Substitutions in a helical minibinder against an integrase DNA-binding domain

The target, an integrase DNA-binding domain-containing protein from Burkholderiaceae: MAGSLWWLLGTVEILLPHEMMETARKPLSDLVIAAAMSRTKIWRMYDSKGLILEIHPSGGKYWRFKYRFGGKEKRLSLGVFPDVKVCEARERRDQARKLLAGGSDPGELRKEERAAQLEQRARQDAAMRFTLDNDGALSLRIGTRRLSLTAAETAELRTFLDATRAVTPRF

The starting binder: GMSPEERRKAIIRKQIRILKMIIKHLEEQLKGLENHPDAGGRYKDQIEYLRELIAALKKKIKALEKELQ

The predicted pose of the binder on its target:
């Protein structure tokens, strides 16, 4: 029935003084979460103010913020335990609750922020479209396609481009 | 210094102290949840889990105390 709890002793020696001071009387602590075993179905432990920890059969432990917006129930992912521990999950929950109190949908704002970050990375990748190695070989990337020229092919391209420098497009 | 057996027993005594501190904090958390209006609802599984965890830790202390004999 109950598995060994020997691993818990190692965890406690690292966390004990700090966790004992900060987590008394709260519904969740990192200790309680770390000790939690997966089950055949998803099960949940609840903190306060909409913060939930989902424990999946695979053993993954996922933070969710459950809230309502526009008459609909919504969930926002706040990270994965133990990369995100309970104190940080609460901070992320509080940031989302602040947006919600201000009339914004924290899930939509996260989506917009991720789209903007993806666009910025695409611009940075485009700026790296052309590279020339030490041997004089040109590599270029256009969209998802990649073209690599040998040094000889690159020299031929340079000769052509130099010879056609005065030509302007007629289309 | 300490002999190997004295060192082993010192480690076991430290483990027992740590487990007792954990149990005290878990019992405080459990008491708070049991008094909550949602004790029979959203916290039901969490309360049951805490009770099982505390019982397992108390059993571990008894096993460790036997090793000090």
């Amino acid at each position: 029935m109950a598995g060994s709890l020997w691993w818990l002793l190692g965890t406690v020696e690292i966390l004990l003084p700090h966790e004992m001071m900060e987590t008394a009387r709260k519904p969740l602590s990192d200790l309680v979460i770390a000790a939690a075993m997966s089950r055949t179905k998803i099960w949940r432990m609840y903190d306060s103010k909409g913060l939930i920890l989902e424990i999946h059969p695979s053993g993954g432990k996922y933070w969710r913020f459950k809230y309502r917006f526009g008459g609909k129930e919504k969930r926002l992912s706040l990270g994965v335990f133990p990369d995100v521990k309970v104190c940080e999950a609460r901070e992320r929950r509080d940031q989302a609750r602040k947006l919600l109190a201000g009339g914004s949908d924290p899930g939509e704002l996260r989506k917009e922020e991720r789209a903007a970050q993806l666009e910025q990375r695409a611009r940075q990748d485009a700026a790296m479209r052309f590279t020339l190695d030490n041997d004089g070989a040109l590599s270029l990337r256009i969209g998802t396609r990649r073209l690599s020229l040998t040094a000889a092919e690159t020299a031929e391209l340079r000769t052509f481009l130099d010879a056609t420098r005065a030509v302007t497009p007629r289309f | 210094g300490m002999s190997p057996e004295e060192r082993r027993k010192a480690i076991i005594r430290k483990q027992i102290r740590i487990l007792k501190m954990i149990i005290k904090h878990l019992e405080e958390q459990l008491k708070g949840l049991e008094n909550h209006p949602d004790a029979g609802g959203r916290y039901k599984d969490q309360i049951e889990y805490l009770r099982e965890l505390i019982a397992a830790l108390k059993k571990k202390i008894k096993a460790l105390e036997k090793e000090l004999q």

The binder's first helix lies along target L9, V12, L16, M20 and A24. Its connecting loop meets target P27 and Y46, and its second helix covers target V32, A35 and A36 and the strand residues W43 and M45. All structures and effects here are computed, not measured, with each outcome reflecting how a prediction model rates the interface.

1. H25->S leaves predicted affinity about the same. The histidine, in the first helix, rests against target M20 and A24. Serine gives up A24 but stays on M20 and hydrogen-bonds to its backbone, apparently an even trade. The starting design remains the running best.

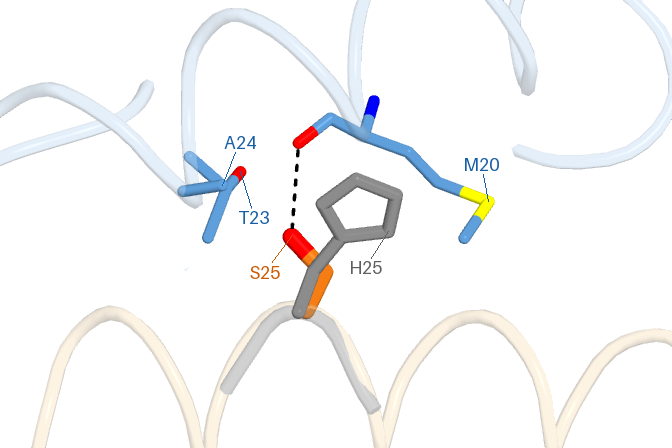
H25->S near target M20, T23 and A24, with the old side chain gray, the new one orange and target residues blue. Here and below, any dashes link polar atoms that lie close in one sampled model; a bond that most other predictions lack is treated as absent in the text.

2. Y49->H is predicted to boost binding and becomes the running best. The tyrosine, in the second helix, packs against target V32, A35, A36, W43 and M45 and hydrogen-bonds to the V32 and A36 backbones. Histidine keeps the bond to V32 and most of the packing. The pose shifts, binder D45 and E48 form salt bridges with target R39, and a few first-helix contacts lapse. The smaller ring may let the second helix settle more favorably.

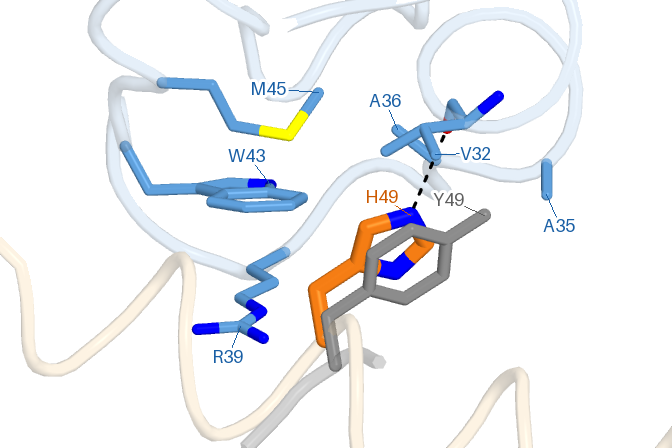
Y49->H among target V32, A35, A36, R39, W43 and M45.

3. With H49->F, computed binding goes down. Phenylalanine covers the same patch but cannot hydrogen-bond to the target V32 backbone. The pose shifts, and binder L50 and L53 lose target V32 and A35, respectively. Either the missing bond or the larger ring could be responsible, and H49 stays.

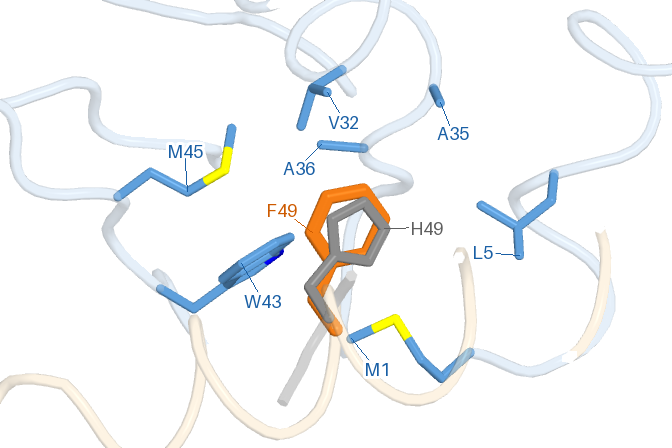
H49->F among target V32, A35, A36, W43 and M45.

4. D45->G + H49->K sharply decreases predicted affinity, and the model cannot place the binder reliably. Glycine removes the aspartate that pairs with target R39 and leans on W43, and it tends to weaken a helix. Lysine brings a positive charge to a mostly nonpolar patch near R39. Either could do the damage; neither is kept.

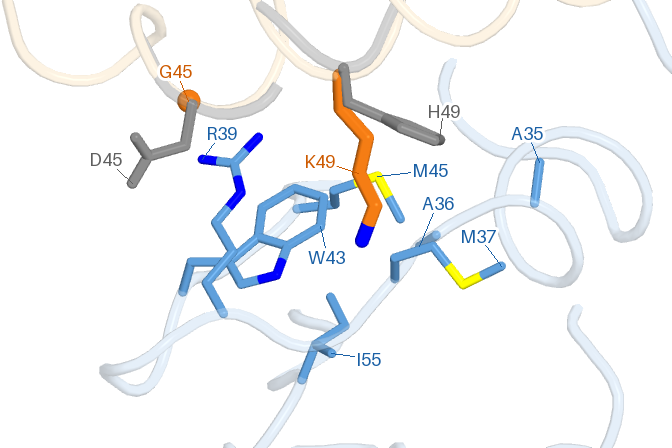
D45->G + H49->K laid onto the earlier pose, near target A35, A36, R39, W43 and M45.

5. For R42->Y + Q46->R, computed binding goes down steeply, leaving no dependable pose. In the running best, loop residue R42 lies against target Y46, while binder Q46, early in the second helix, packs on target M45 and hydrogen-bonds to the Y46 backbone. A long, charged arginine may fit poorly against that strand, but its effect cannot be separated from the tyrosine's. Both are dropped.

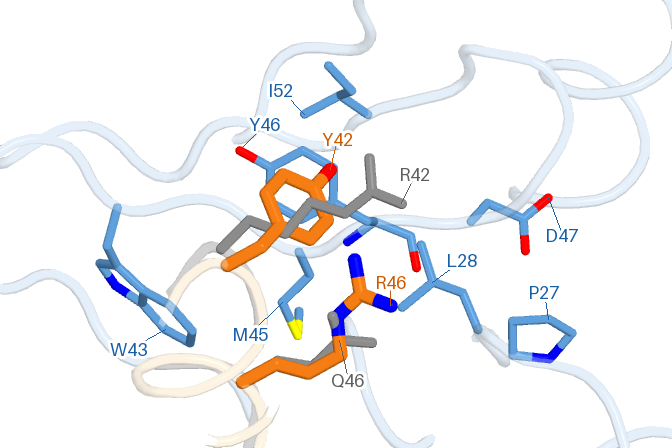
R42->Y + Q46->R laid onto the earlier pose, near target P27, M45, Y46 and D47.

6. M21->W + H49->V makes little difference to predicted affinity. Valine retains only target A35 from the histidine's contacts and loses the hydrogen bond. In the first helix, tryptophan reaches target P17 and M20, where methionine had no lasting contact. A gain there may offset a loss at 49, though neither is tested alone. The pair is not adopted.

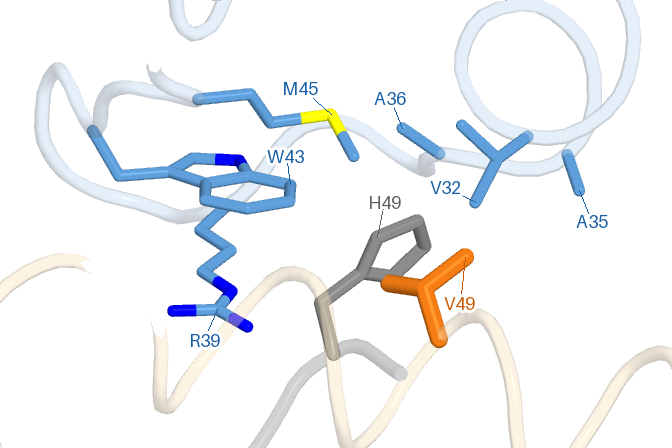
H49->V, one substitution of the pair, with target V32, A35, A36, W43 and M45.

7. Q29->M is predicted to diminish binding greatly, and no reliable complex emerges. This first-helix glutamine only grazes target K26 and P27 in the running best, so its contacts hardly explain the effect. It does hydrogen-bond to the K26 backbone in the starting design, which hints that a polar group matters here. Q29 stays.

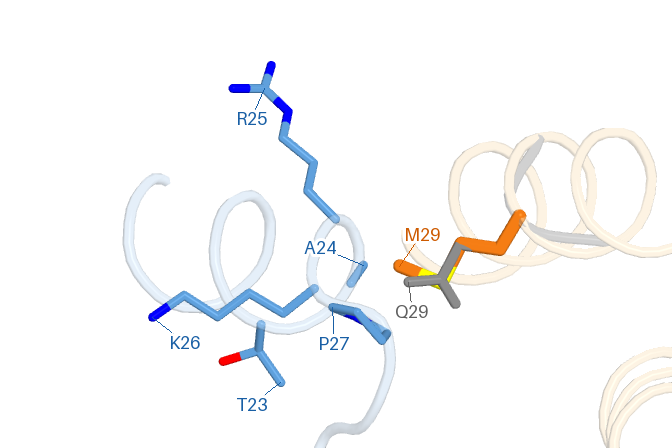
Q29->M laid onto the earlier pose, beside target A24, R25, K26 and P27.

8. Predicted affinity decreases with H25->E + R42->I, and both are discarded. In the current pose, H25 packs against target A24 and R25 and hydrogen-bonds to the A24 backbone; glutamate keeps only the A24 packing. Isoleucine touches target Y46, as arginine did. Elsewhere, new hydrogen bonds to the target backbone appear, but binder I22 loses target L31 and H49 loses target M45. The cost cannot be assigned to either substitution.

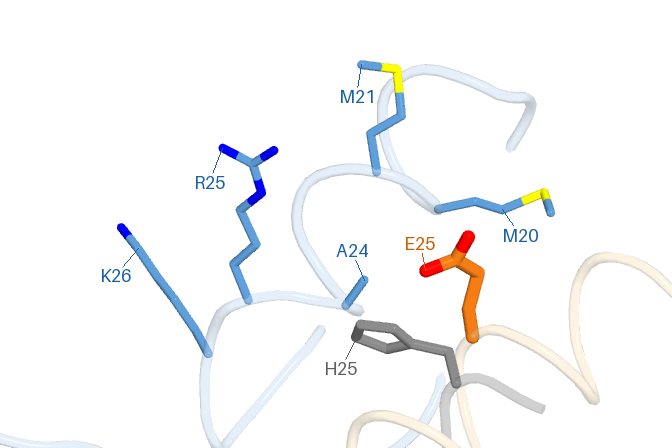
H25->E, one substitution of the pair, near target M20, A24, R25 and K26.

9. H25->K holds computed binding roughly level, so the histidine stays. Like glutamate, lysine keeps only the packing against target A24. Losing the histidine's hydrogen bond and its contact with target R25 therefore seems affordable, and probably does not by itself explain trial 8.

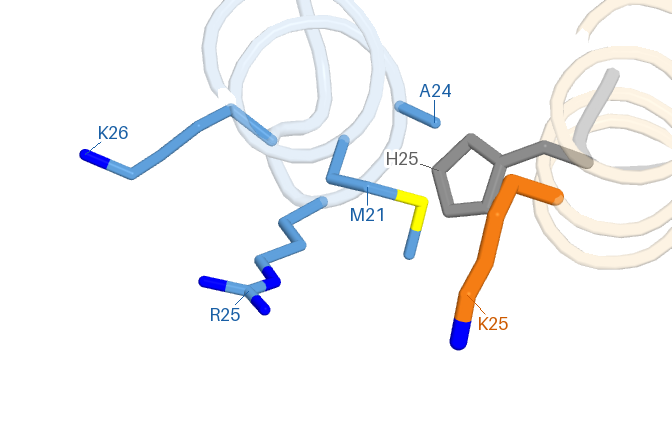
H25->K near target M21, A24, R25 and K26.

10. With Q46->N, predicted affinity increases, giving a new running best. Asparagine offers the same amide on a shorter side chain, and it preserves both the packing on target M45 and the hydrogen bond to the Y46 backbone. Binder I18, H25 and L33 regain target E13, M20 and P27, respectively, although the salt bridge from binder E48 to target R39 goes. The shorter reach may let the whole binder sit more snugly.

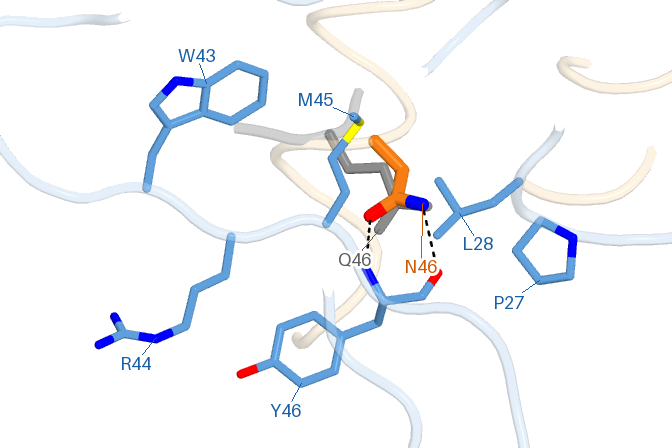
Q46->N near target P27, W43, M45 and Y46.

11. A56->V + L57->V has no appreciable effect on computed binding and is not carried forward. Both lie late in the second helix. Alanine only brushes target M1, whereas V56 packs against target L5; position 57 skims L5 and L8 before and after. A little extra nonpolar contact at this edge seems to count for little.

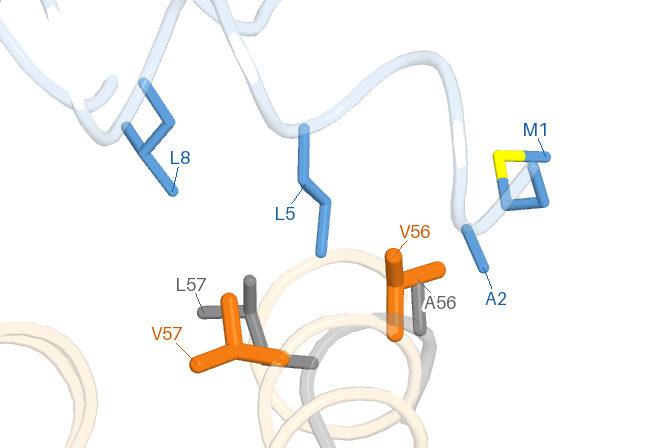
A56->V + L57->V near target M1, A2, L5 and L8.

12. Computed binding goes up with G32->N + L57->T, and the pair enters the running best. The glycine, late in the first helix, has no persistent contact. Asparagine hydrogen-bonds to the backbone of target A24, and binder E28 and Q29 also close in on A24. Threonine, like the leucine before it, is barely in contact with the target. The new contacts cluster near 32, but neither substitution is tested without the other, so the gain belongs to the pair.

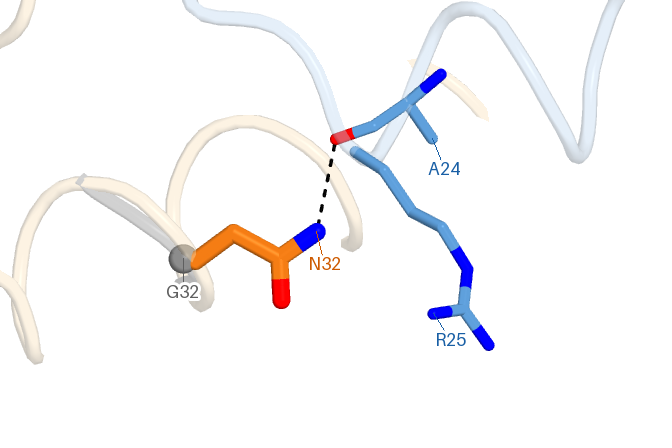
G32->N, one substitution of the pair, beside target A24 and R25.

13. N46->F is predicted to diminish binding severely, and the model finds no convincing pose. Phenylalanine puts a bulky ring where a small amide packs on target M45 and bonds to the Y46 backbone. Taken with trials 5 and 10, this suggests a tight spot suited to a short polar side chain. N46 stays.

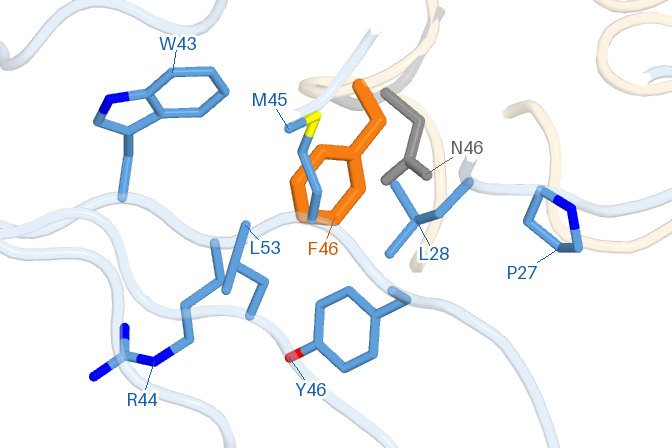
N46->F laid onto the earlier pose, near target P27, W43, M45 and Y46.

14. After N32->M, predicted affinity is essentially unchanged, and the asparagine is retained. Methionine trades the hydrogen bond to target A24 for packing along target R25, K26 and P27, while binder K14 picks up a salt bridge with target E13. The bond to A24 thus appears replaceable.

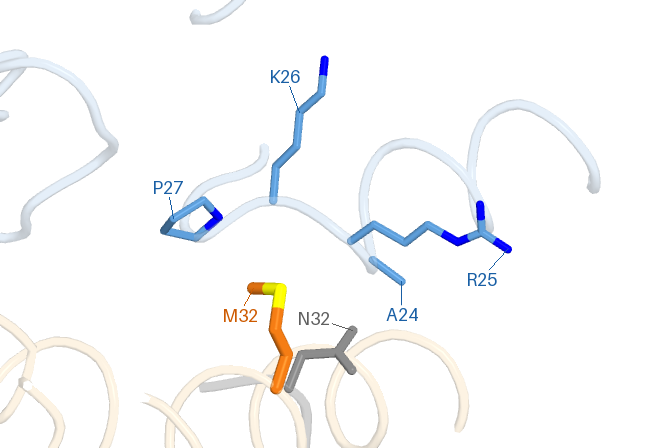
N32->M beside target A24, R25, K26 and P27.

15. H49->L sends computed binding far down and is set aside. Leucine packs against target V32, A35, A36 and M45, but loses W43 and the hydrogen bond to the V32 backbone. A flat, polar ring seems to suit this patch better. Still, valine lost the same contacts without a net penalty when paired with W21, so they do not fully explain the size of the drop.

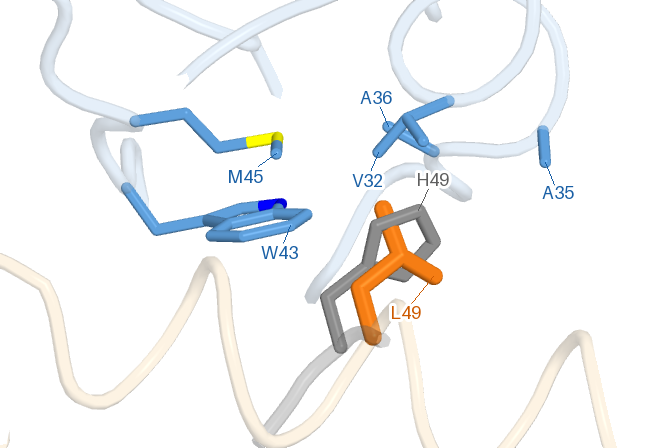
H49->L among target V32, A35, A36, W43 and M45.

16. M21->I neither boosts nor diminishes predicted binding to any clear degree. Isoleucine reaches target M20, where methionine makes no consistent contact, but this small patch at the rim appears to add little. M21 stays.

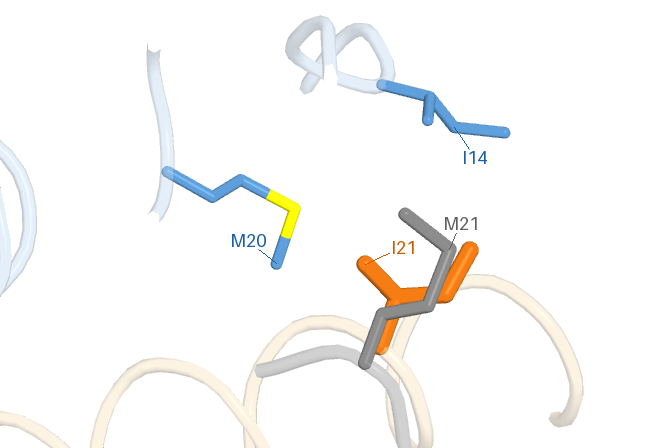
M21->I near target I14 and M20.

17. E48->I leaves computed binding about where it was and is not adopted. This second-helix glutamate has lacked its salt bridge to target R39 since trial 10, and isoleucine finds no stable partner either, which probably explains the indifference.

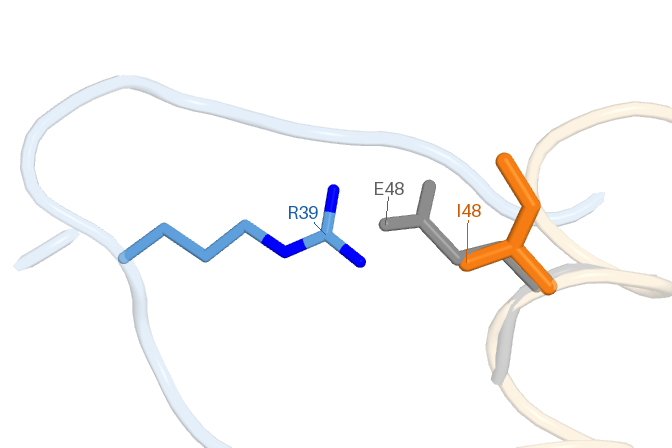
E48->I with target R39.

The best design overall comes from trial 12 and carries G32->N + Q46->N + Y49->H + L57->T. Its predicted affinity is far above that of the start, and its interface is modelled with confidence.

Its sequence: GMSPEERRKAIIRKQIRILKMIIKHLEEQLKNLENHPDAGGRYKDNIEHLRELIAATKKKIKALEKELQ

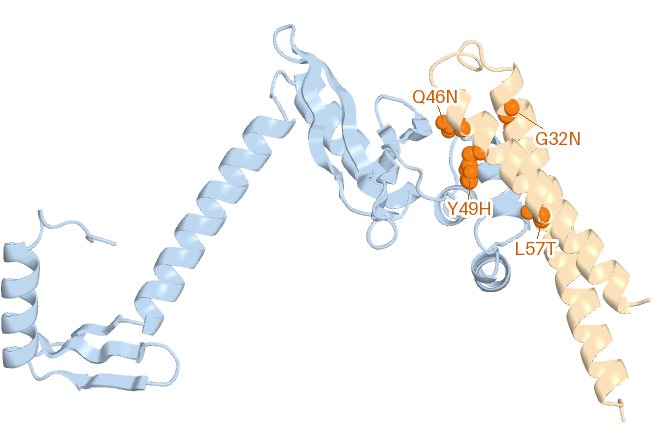
The final complex, with the target pale blue, the binder pale orange and side chains that differ from the start as orange spheres.

The predictions favor a binder that combines nonpolar packing with hydrogen bonds to the target's exposed backbone. Binder Q15, I18, L19 and I22 cover target L9, V12 and L31; L33, R42 and Y43 lie against P27 and Y46; and L50 and L53 cover V32 and A35. Of these, only R42 is varied, and never alone, so their roles are inferred from the structure.

The clearest preferences are at binder positions 46, 49 and 29. Position 46 favors a short amide that can reach the target Y46 backbone. Position 49 does best with histidine, which bonds to the target V32 backbone while packing against A35, A36, W43 and M45. Position 29 favors glutamine over methionine beside target K26. Position 32 does equally well with asparagine or methionine in the presence of T57, and positions 21, 25 and 48 tolerate the single substitutions tried.

The predictions argue against phenylalanine at 46, phenylalanine or leucine at 49, and methionine at 29, as well as the pairs D45->G + H49->K, R42->Y + Q46->R and H25->E + R42->I. Extra hydrophobic contact at the rim brings no clear computed benefit.